# Minibinder mutations against an Enterobacter tail fiber assembly protein

The target was a tail fiber assembly protein from Enterobacter, possibly a single domain of it.

Target sequence: MVTFKKFSIYSPDYILFDAIYLQSEDGLDWYYHRTRFQDDSFKICFDDQGVIRMFGQDAQLLWPDGLSVVEVSVDEVPSGLDGAGNWQFIDGKIVPRTYTEHELKEIFNSKRSKLLLDTSSVIDPLNDAVELNIATQKEIDSLVQWKEYRVKLMRLNFGDSWPEEPAKL

Starting minibinder: SIKEFEKVITEADEILKNHGGKLTKRHLHIIFSILNDYEKRLIILLINSKVSDDDKEELEKLLEKFEKYLEILYEAIKERD

Modelled complex:
């Protein structure tokens, strides 16, 4: 499934038809790259707060200026989806904006707790290898990265950006 | 406006006549996407019943031209595969 970072207006080296052009934050042109979508998928355009502002099956009807774009399968689109600020794209899912702050905090806490447990399961055997003086240099470097990641998770608050997970050996 | 659509058709004709065989697949896709966007605007105007009969006839002629160029571009894109 195709995902694009937030689009903004830009000036290409050569402007055709006096058209206005959009590029994603990493420089991908909208006119060209919108051809990569599956025909039968839905395209969801959302702002910096994750609020869905436009969507549709036909990318040609979308103009994602100031918006990120994600492609989702049609069975992931809830009935009643609108672009009127009632819906958000959070953690890869389309959810109603009426989620209470309490419910969102509980979802965050559950995810953080799961990631902490999974991270400890990665750390434990690496730490054992270091304690037994049989760790490779790659295992030592990985252990440092995973410990740093675990500290970031422990200090993470609701509303913060999720830290990037280290590469697994 | 009708003049905006006429300008776009004129530019598309010039591009295809002067550079048609030399355009990359990327350039053809960008041209195709932009012309599709203009065609959809034109269709929306035709559906709006506030357009005069004379303007409606002119817009319909323009729509035929857009569809012709879109077909040419579609075939040219296929040739680059």
């Amino acid at each position: 499934m195709v995902t694009f970072k937030k689009f903004s207006i830009y000036s290409p080296d050569y402007i055709l038809f006096d058209a206005i052009y959009l590029q994603s934050e990493d420089g991908l042109d909208w006119y060209y790259h919108r051809t990569r979508f599956q025909d039968d998928s839905f395209k969801i355009c959302f702002d910096d707060q994750g609020v869905i502002r436009m969507f549709g099956q036909d990318a040609q009807l979308l103009w994602p200026d100031g918006l990120s774009v994600v492609e989702v399968s049609v069975d992931e689109v809830p009935s009643g989806l609108d672009g009127a600020g009632n819906w958000q794209f959070i953690d890869g899912k389309i959810v109603p904006r009426t989620y209470t702050e309490h419910e969102l905090k509980e979802i965050f806490n559950s995810k953080r707790s799961k990631l902490l447990l999974d991270t400890s399961s990665v750390i434990d055997p690496l730490n054992d290898a270091v304690e037994l003086n049989i760790a490779t240099q790659k295992e030592i470097d990985s252990l440092v990265q995973w410990k740093e990641y675990r500290v970031k998770l422990m200090r993470l608050n609701f509303g913060d950006s999720w830290p990037e997970e280290p590469a697994k050996l | 406006s009708i003049k905006e659509f006429e300008k776009v058709i004129t530019e598309a004709d010039e591009i295809l006549k002067n550079h048609g065989g030399k355009l990359t697949k990327r350039h053809l896709h960008i041209i195709f996407s932009i012309l599709n966007d203009y065609e959809k605007r034109l269709i929306i105007l035709l559906i709006n019943s506030k357009v005069s009969d004379d303007d409606k006839e002119e817009l319909e002629k323009l729509l035929e031209k857009f569809e012709k160029y879109l077909e040419i571009l579609y075939e040219a894109i296929k040739e680059r595969d």

All structures and binding effects described here were computed, not measured.

## Trial 1: R26H, I30A, L35G and K40E

R26H, I30A, L35G and K40E, all in binder helix 2, were together predicted to be very harmful relative to the starting design, which remained the incumbent. The variant had no reliable pose. Originally, binder R26 and I30 lay against target Y32, I30 also met target Y31, and L35 rested on target F17. Binder K40 formed a salt bridge with target D58. Stripping hydrophobic side chains, putting glycine in a helix and reversing a paired charge could each have contributed.

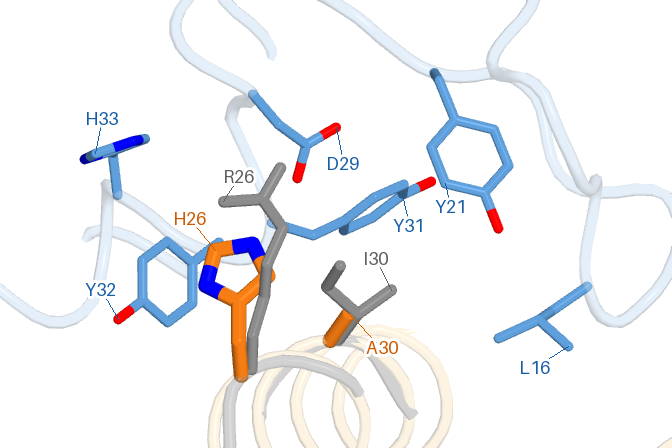
I30A and R26H near target Y31 and Y32, with the variant laid onto the earlier pose, old side chains gray, new ones orange and target residues blue. The close-ups each come from a single predicted structure, whose polar contacts are dashed; the description keeps to bonds found in a majority of the models.

## Trial 2: D37K

D37K was predicted to destabilize the complex severely and was discarded. The aspartate, in binder helix 2, had formed a salt bridge with target R34, and the lysine variant could not be placed with confidence. Replacing an attractive pair with two positive charges was the likely cause.

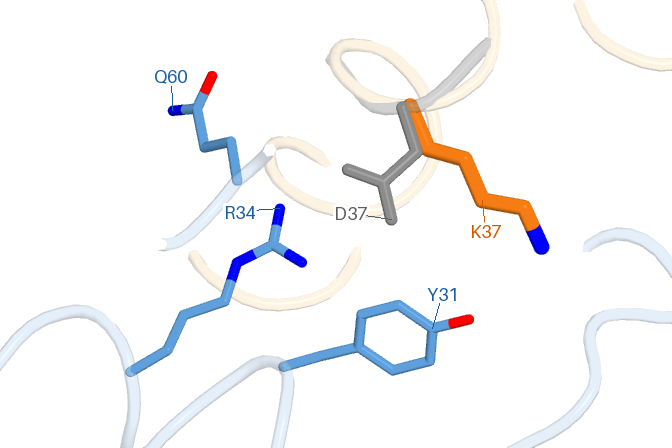
D37K near target Y31, R34 and Q60, with the variant laid onto the earlier pose.

## Trial 3: V8T

With V8T, the modelled interface deteriorated, so the incumbent stood. Binder V8, in helix 1, had packed against target F17, while the variant's pose was uncertain. Threonine keeps valine's shape but trades a methyl for a hydroxyl, which may have weakened the hydrophobic contact in this particular design.

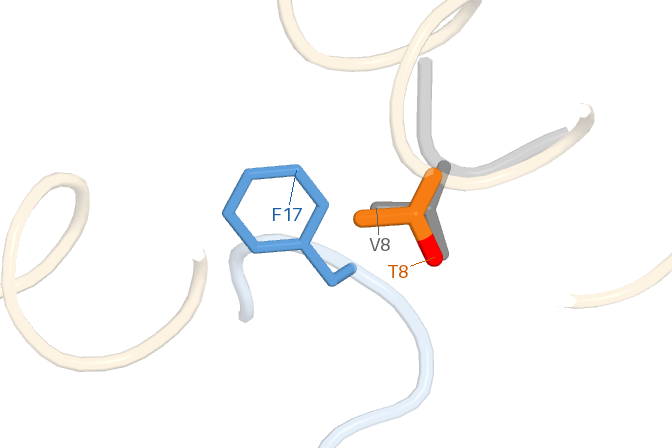
V8T beside target F17.

## Trial 4: E4I, H27Q, H29I and S33Q

E4I, H27Q, H29I and S33Q were jointly predicted to be very helpful, and the variant became the incumbent. In binder helix 2, S33 had packed on target Y31 and hydrogen bonded to its backbone. The longer Q33 gave up that bond but lay across target Y31, R34 and T35, adding a side-chain hydrogen bond to R34 alongside the existing one from its own backbone.

Binder Q27 reached target Y14 and L16 and hydrogen bonded to the backbone of target I15, where histidine had made no lasting contact. Binder I29 kept the histidine's contact with target Y32 but lost T35, and position 4 in helix 1 had no stable contact either way. Binder N36 and D37 also gained hydrogen bonds to target Q60. The glutamines' reach offered a plausible explanation, though no mutation was tested alone.

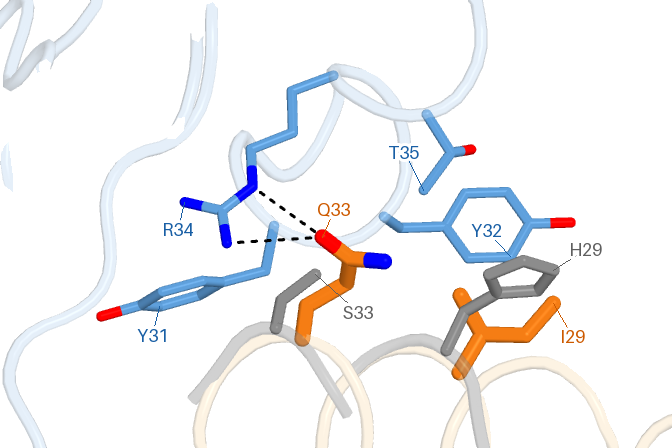
S33Q and H29I with target Y31, Y32, R34 and T35.

## Trial 5: V8L, E11F, R26V and Q33Y

Combining V8L, E11F, R26V and Q33Y made the modelled interface deteriorate sharply, and none was kept. No dependable pose emerged. In the incumbent, binder V8 and E11 had packed on target F17 and R26 on target Y32, while E11 and Q33 hydrogen bonded to the target's D18 backbone and R34, respectively. Trading polar groups for bulky rings may have cost those bonds, but the blame could not be divided.

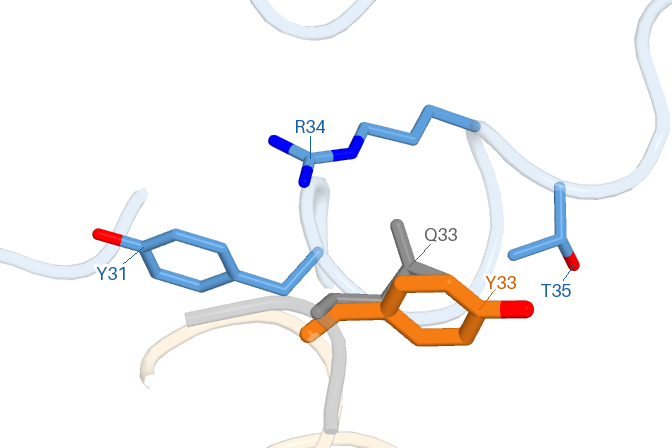
Q33Y with target Y31, R34 and T35.

## Trial 6: Q33H and L35F

The pair Q33H and L35F was predicted to be highly harmful and was dropped. Binder H33 still touched target Y31 and T35 but lost the glutamine's packing and hydrogen bonds with R34. Binder F35 met target F17, as leucine had. The lost R34 contacts were the visible suspect, although the larger ring at position 35 might also have fitted poorly.

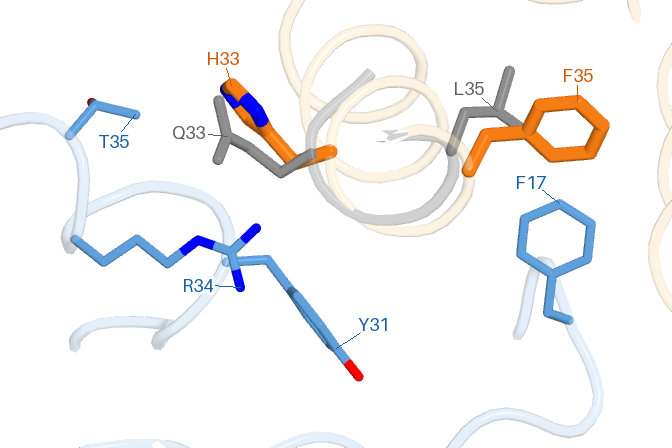
Q33H and L35F with target F17, Y31, R34 and T35.

## Trial 7: V8I, I34F, N36D and K40R

V8I, I34F, N36D and K40R were predicted to destabilize the complex greatly, leaving the incumbent in place. The variant's placement was unreliable. Binder V8 had touched target F17, and I34, in helix 2, had sat among target F17, Y21 and Y31, where phenylalanine may have been too bulky. Binder N36 had hydrogen bonded through its backbone to target Q60, and K40 had paired with target D58. V8I and K40R were chemically mild, but could not be cleared.

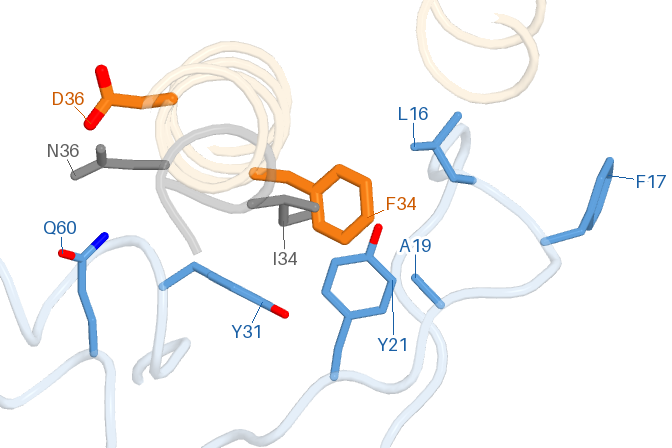
I34F and N36D with target F17, Y21, Y31 and Q60.

## Trial 8: I31A

I31A was predicted to stabilize the complex and was carried into a new incumbent. The isoleucine, in binder helix 2, had packed against target F17, whereas alanine only grazed L16 and F17. Elsewhere, binder A12 gained contact with F17, the hydrogen bond from binder E11 moved from the target's D18 backbone to that of F17, and binder L23 replaced Q27 against target Y14. The smaller side chain probably let the target loop settle more comfortably against binder helices 1 and 2.

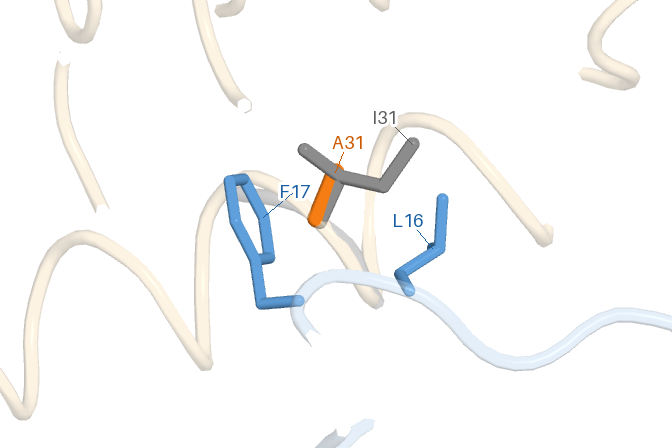
I31A beside target L16 and F17.

## Trial 9: K40H and I72G

The modelled interface improved with K40H and I72G, and this variant took over as the incumbent. Binder H40 kept the lysine's contact with target L61 but gave up its packing on Q60 and its salt bridge with D58. Position 72, in binder helix 3, had no persistent target contact before or after. Binder A31 now packed on target F17, Q33 packed on target R34, and N36 gained a side-chain hydrogen bond to target Q60. The salt bridge appeared dispensable, though which mutation produced the gain remained unknown.

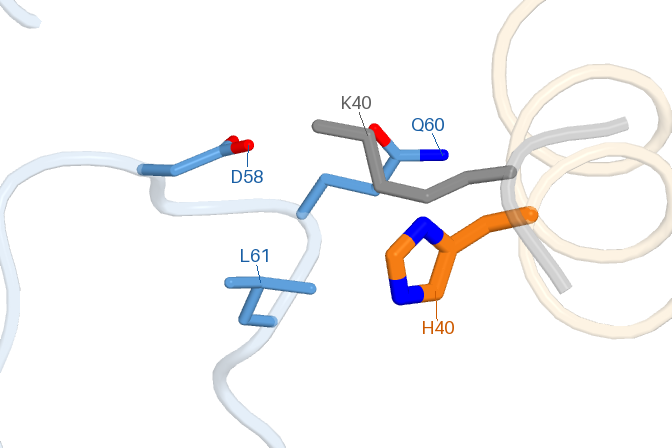
K40H with target D58, Q60 and L61.

## Trial 10: K7E, E11R, Q33Y and L35H

K7E, E11R, Q33Y and L35H were predicted to be severely harmful as a set and were rejected. In binder helix 1, K7E replaced a salt bridge to target D18 with a glancing contact between like charges. Binder R11 lay against D18 but lost the glutamate's packing and hydrogen bond with target F17. Binder Y33 kept target Y31 and T35 but lost R34, while H35 put a more polar ring where leucine had met F17. Binder V8 and A12 also left F17. The damage was probably spread over several sites.

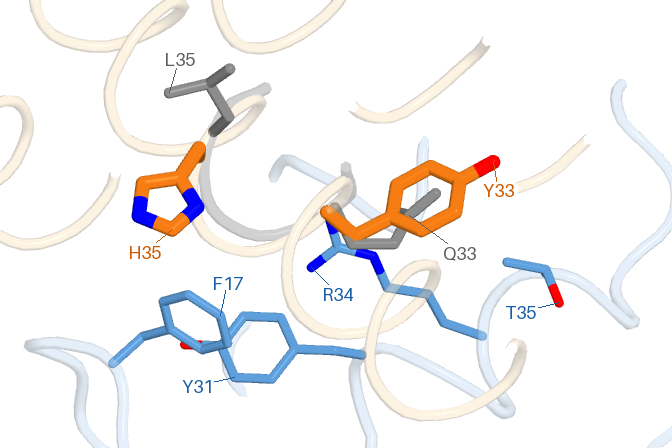
Q33Y and L35H with target F17, Y31, R34 and T35.

## Trial 11: A12S and R26E

A12S with R26E was predicted to destabilize the complex, so the incumbent was retained. Binder S12, in helix 1, only brushed target F17, where alanine had packed. Binder E26 still lay on target Y32, as arginine had, but its negative charge may have been unwelcome near target D29. This trial alone could not separate the two effects.

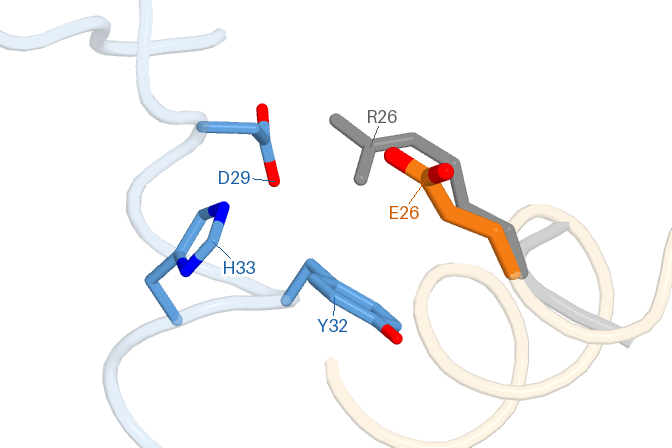
R26E with target D29, Y32 and H33.

## Trial 12: Y38F and D53E

Y38F and D53E were predicted to be harmless, with too little change to displace the incumbent. Binder position 38, in helix 2, only skimmed target F17 with either ring, and position 53, in helix 3, made no sustained contact with either acid. Both were conservative changes outside the main contacts, which probably explained the result.

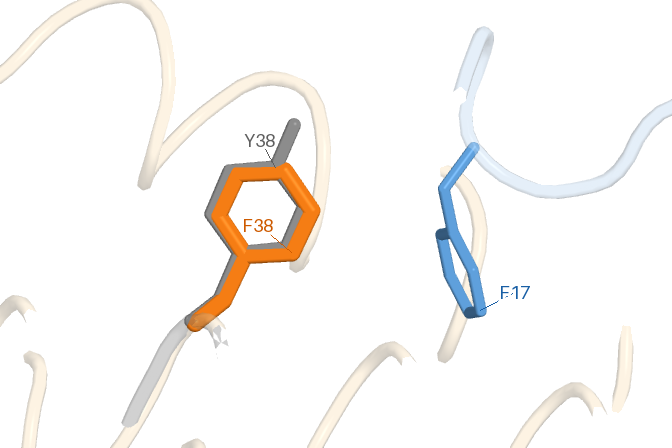
Y38F near target F17.

## Trial 13: E11F

On its own, E11F made the modelled interface deteriorate and was not adopted. The new ring packed on target F17 and D18 but could not make the glutamate's hydrogen bond to the F17 backbone. Binder A31 also lost its packing on F17, while binder I15 picked up target L16. The added hydrophobic surface apparently did not repay the lost polar contact.

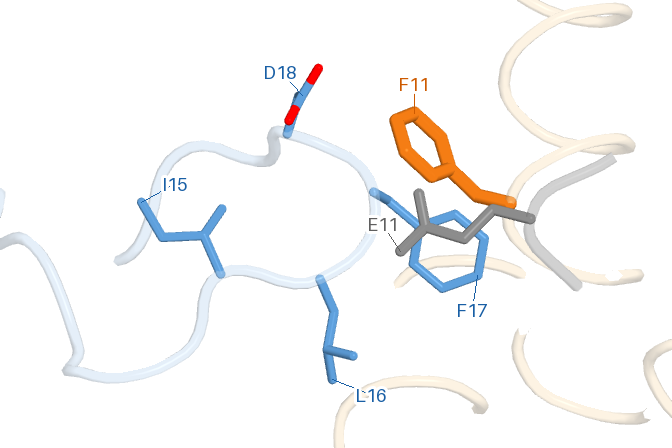
E11F with target I15, L16, F17 and D18.

## Trial 14: R26K

R26K was predicted to be harmless but no help, and arginine stayed. Lysine packed on target Y32 just as arginine had, although binder A31 lost its packing on target F17. A long, positive side chain seemed sufficient here, with no specific need for the guanidinium group.

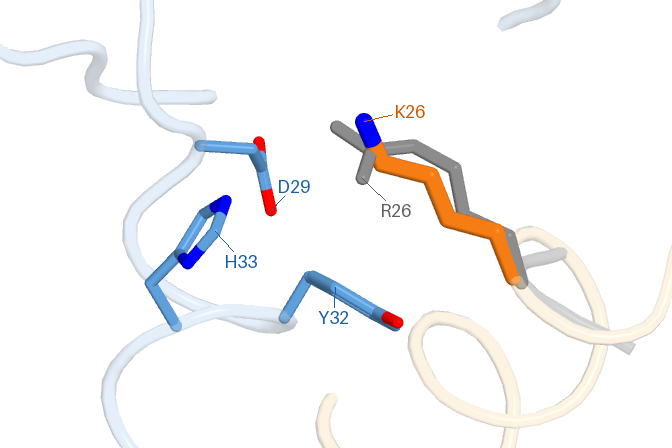
R26K with target D29, Y32 and H33.

## Trial 15: I34H and N36Q

The modelled interface deteriorated badly with I34H and N36Q, and both were set aside. The variant lacked a credible pose. Binder I34 had nestled among target F17, A19, Y21 and Y31, and N36 had hydrogen bonded to target Q60. Histidine, like phenylalanine earlier, may have been the wrong shape for this hydrophobic site, and the longer glutamine may have misplaced its amide. Neither was tested separately.

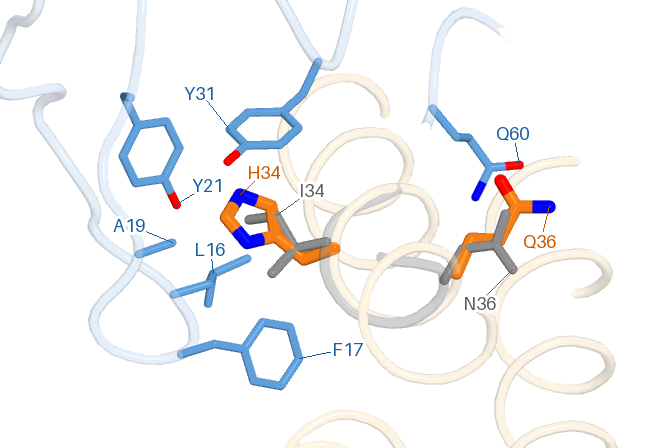
I34H and N36Q with target F17, A19, Y21, Y31 and Q60.

## Trial 16: A12S and Y38F

A12S and Y38F together were predicted to be harmless, and the incumbent went unchanged. Serine again loosened binder position 12's contact with target F17, position 38 remained marginal, and binder N36 lost its side-chain hydrogen bond to target Q60. Since A12S was tolerated here, R26E became the likelier cause of the decline in trial 11.

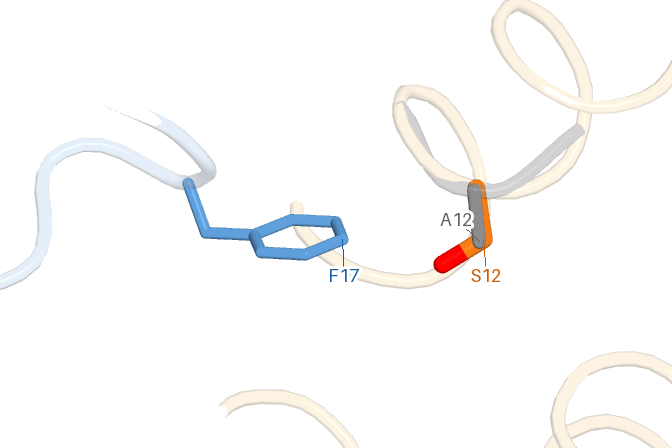
A12S beside target F17.

## Trial 17: V8T

V8T, applied to the current incumbent, was predicted to be harmless and was not carried forward. Threonine packed on target F17 as valine had. The same mutation had been unfavorable in the starting design, so the intervening changes may have made the interface more tolerant of a hydroxyl here.

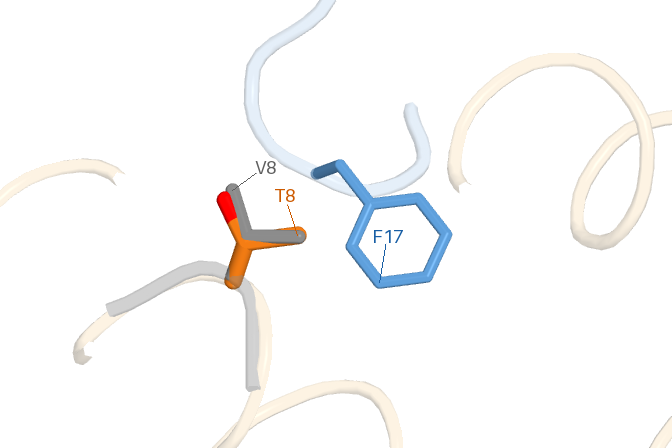
V8T next to target F17.

## What the predictions favor

The best design was the incumbent from trial 9, carrying E4I, H27Q, H29I, I31A, S33Q, K40H and I72G. Its interface was modelled with confidence and predicted to be far better than that of the starting design.

Final sequence: SIKIFEKVITEADEILKNHGGKLTKRQLIIAFQILNDYEHRLIILLINSKVSDDDKEELEKLLEKFEKYLEGLYEAIKERD

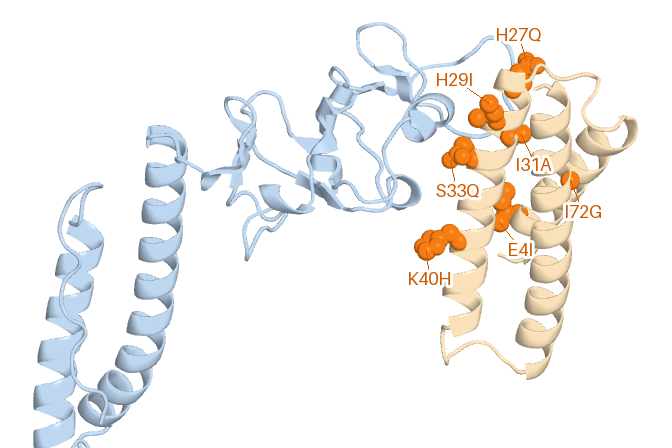
The whole final complex, with the target pale blue, the binder pale orange and side chains that differ from the start as orange spheres.

The predictions favored enclosing target F17 without crowding it, using binder V8, A12, I15, A31, I34 and L35. Alanine was preferable to isoleucine at position 31, and the final design tolerated small polar residues at 8 or 12. Along the same target loop, binder E11 supplied a hydrogen bond to the F17 backbone, and K7 a positive partner for target D18.

Around target Y31 and Y32, the favored binder had isoleucines at 29, 30 and 34, and arginine or lysine at 26. Target R34 was best served by glutamine at binder position 33 and aspartate at 37. Binder N36 and D37 hydrogen bonded to target Q60, and H40 covered target L61 without needing a salt bridge to D58.

The clearest things to avoid were lysine at binder position 37 and phenylalanine at 11. Rings at 33, 34 or 35 and acidic residues at 7, 26 or 40 also accompanied predicted losses, but only in combination with other mutations, so those warnings were less certain.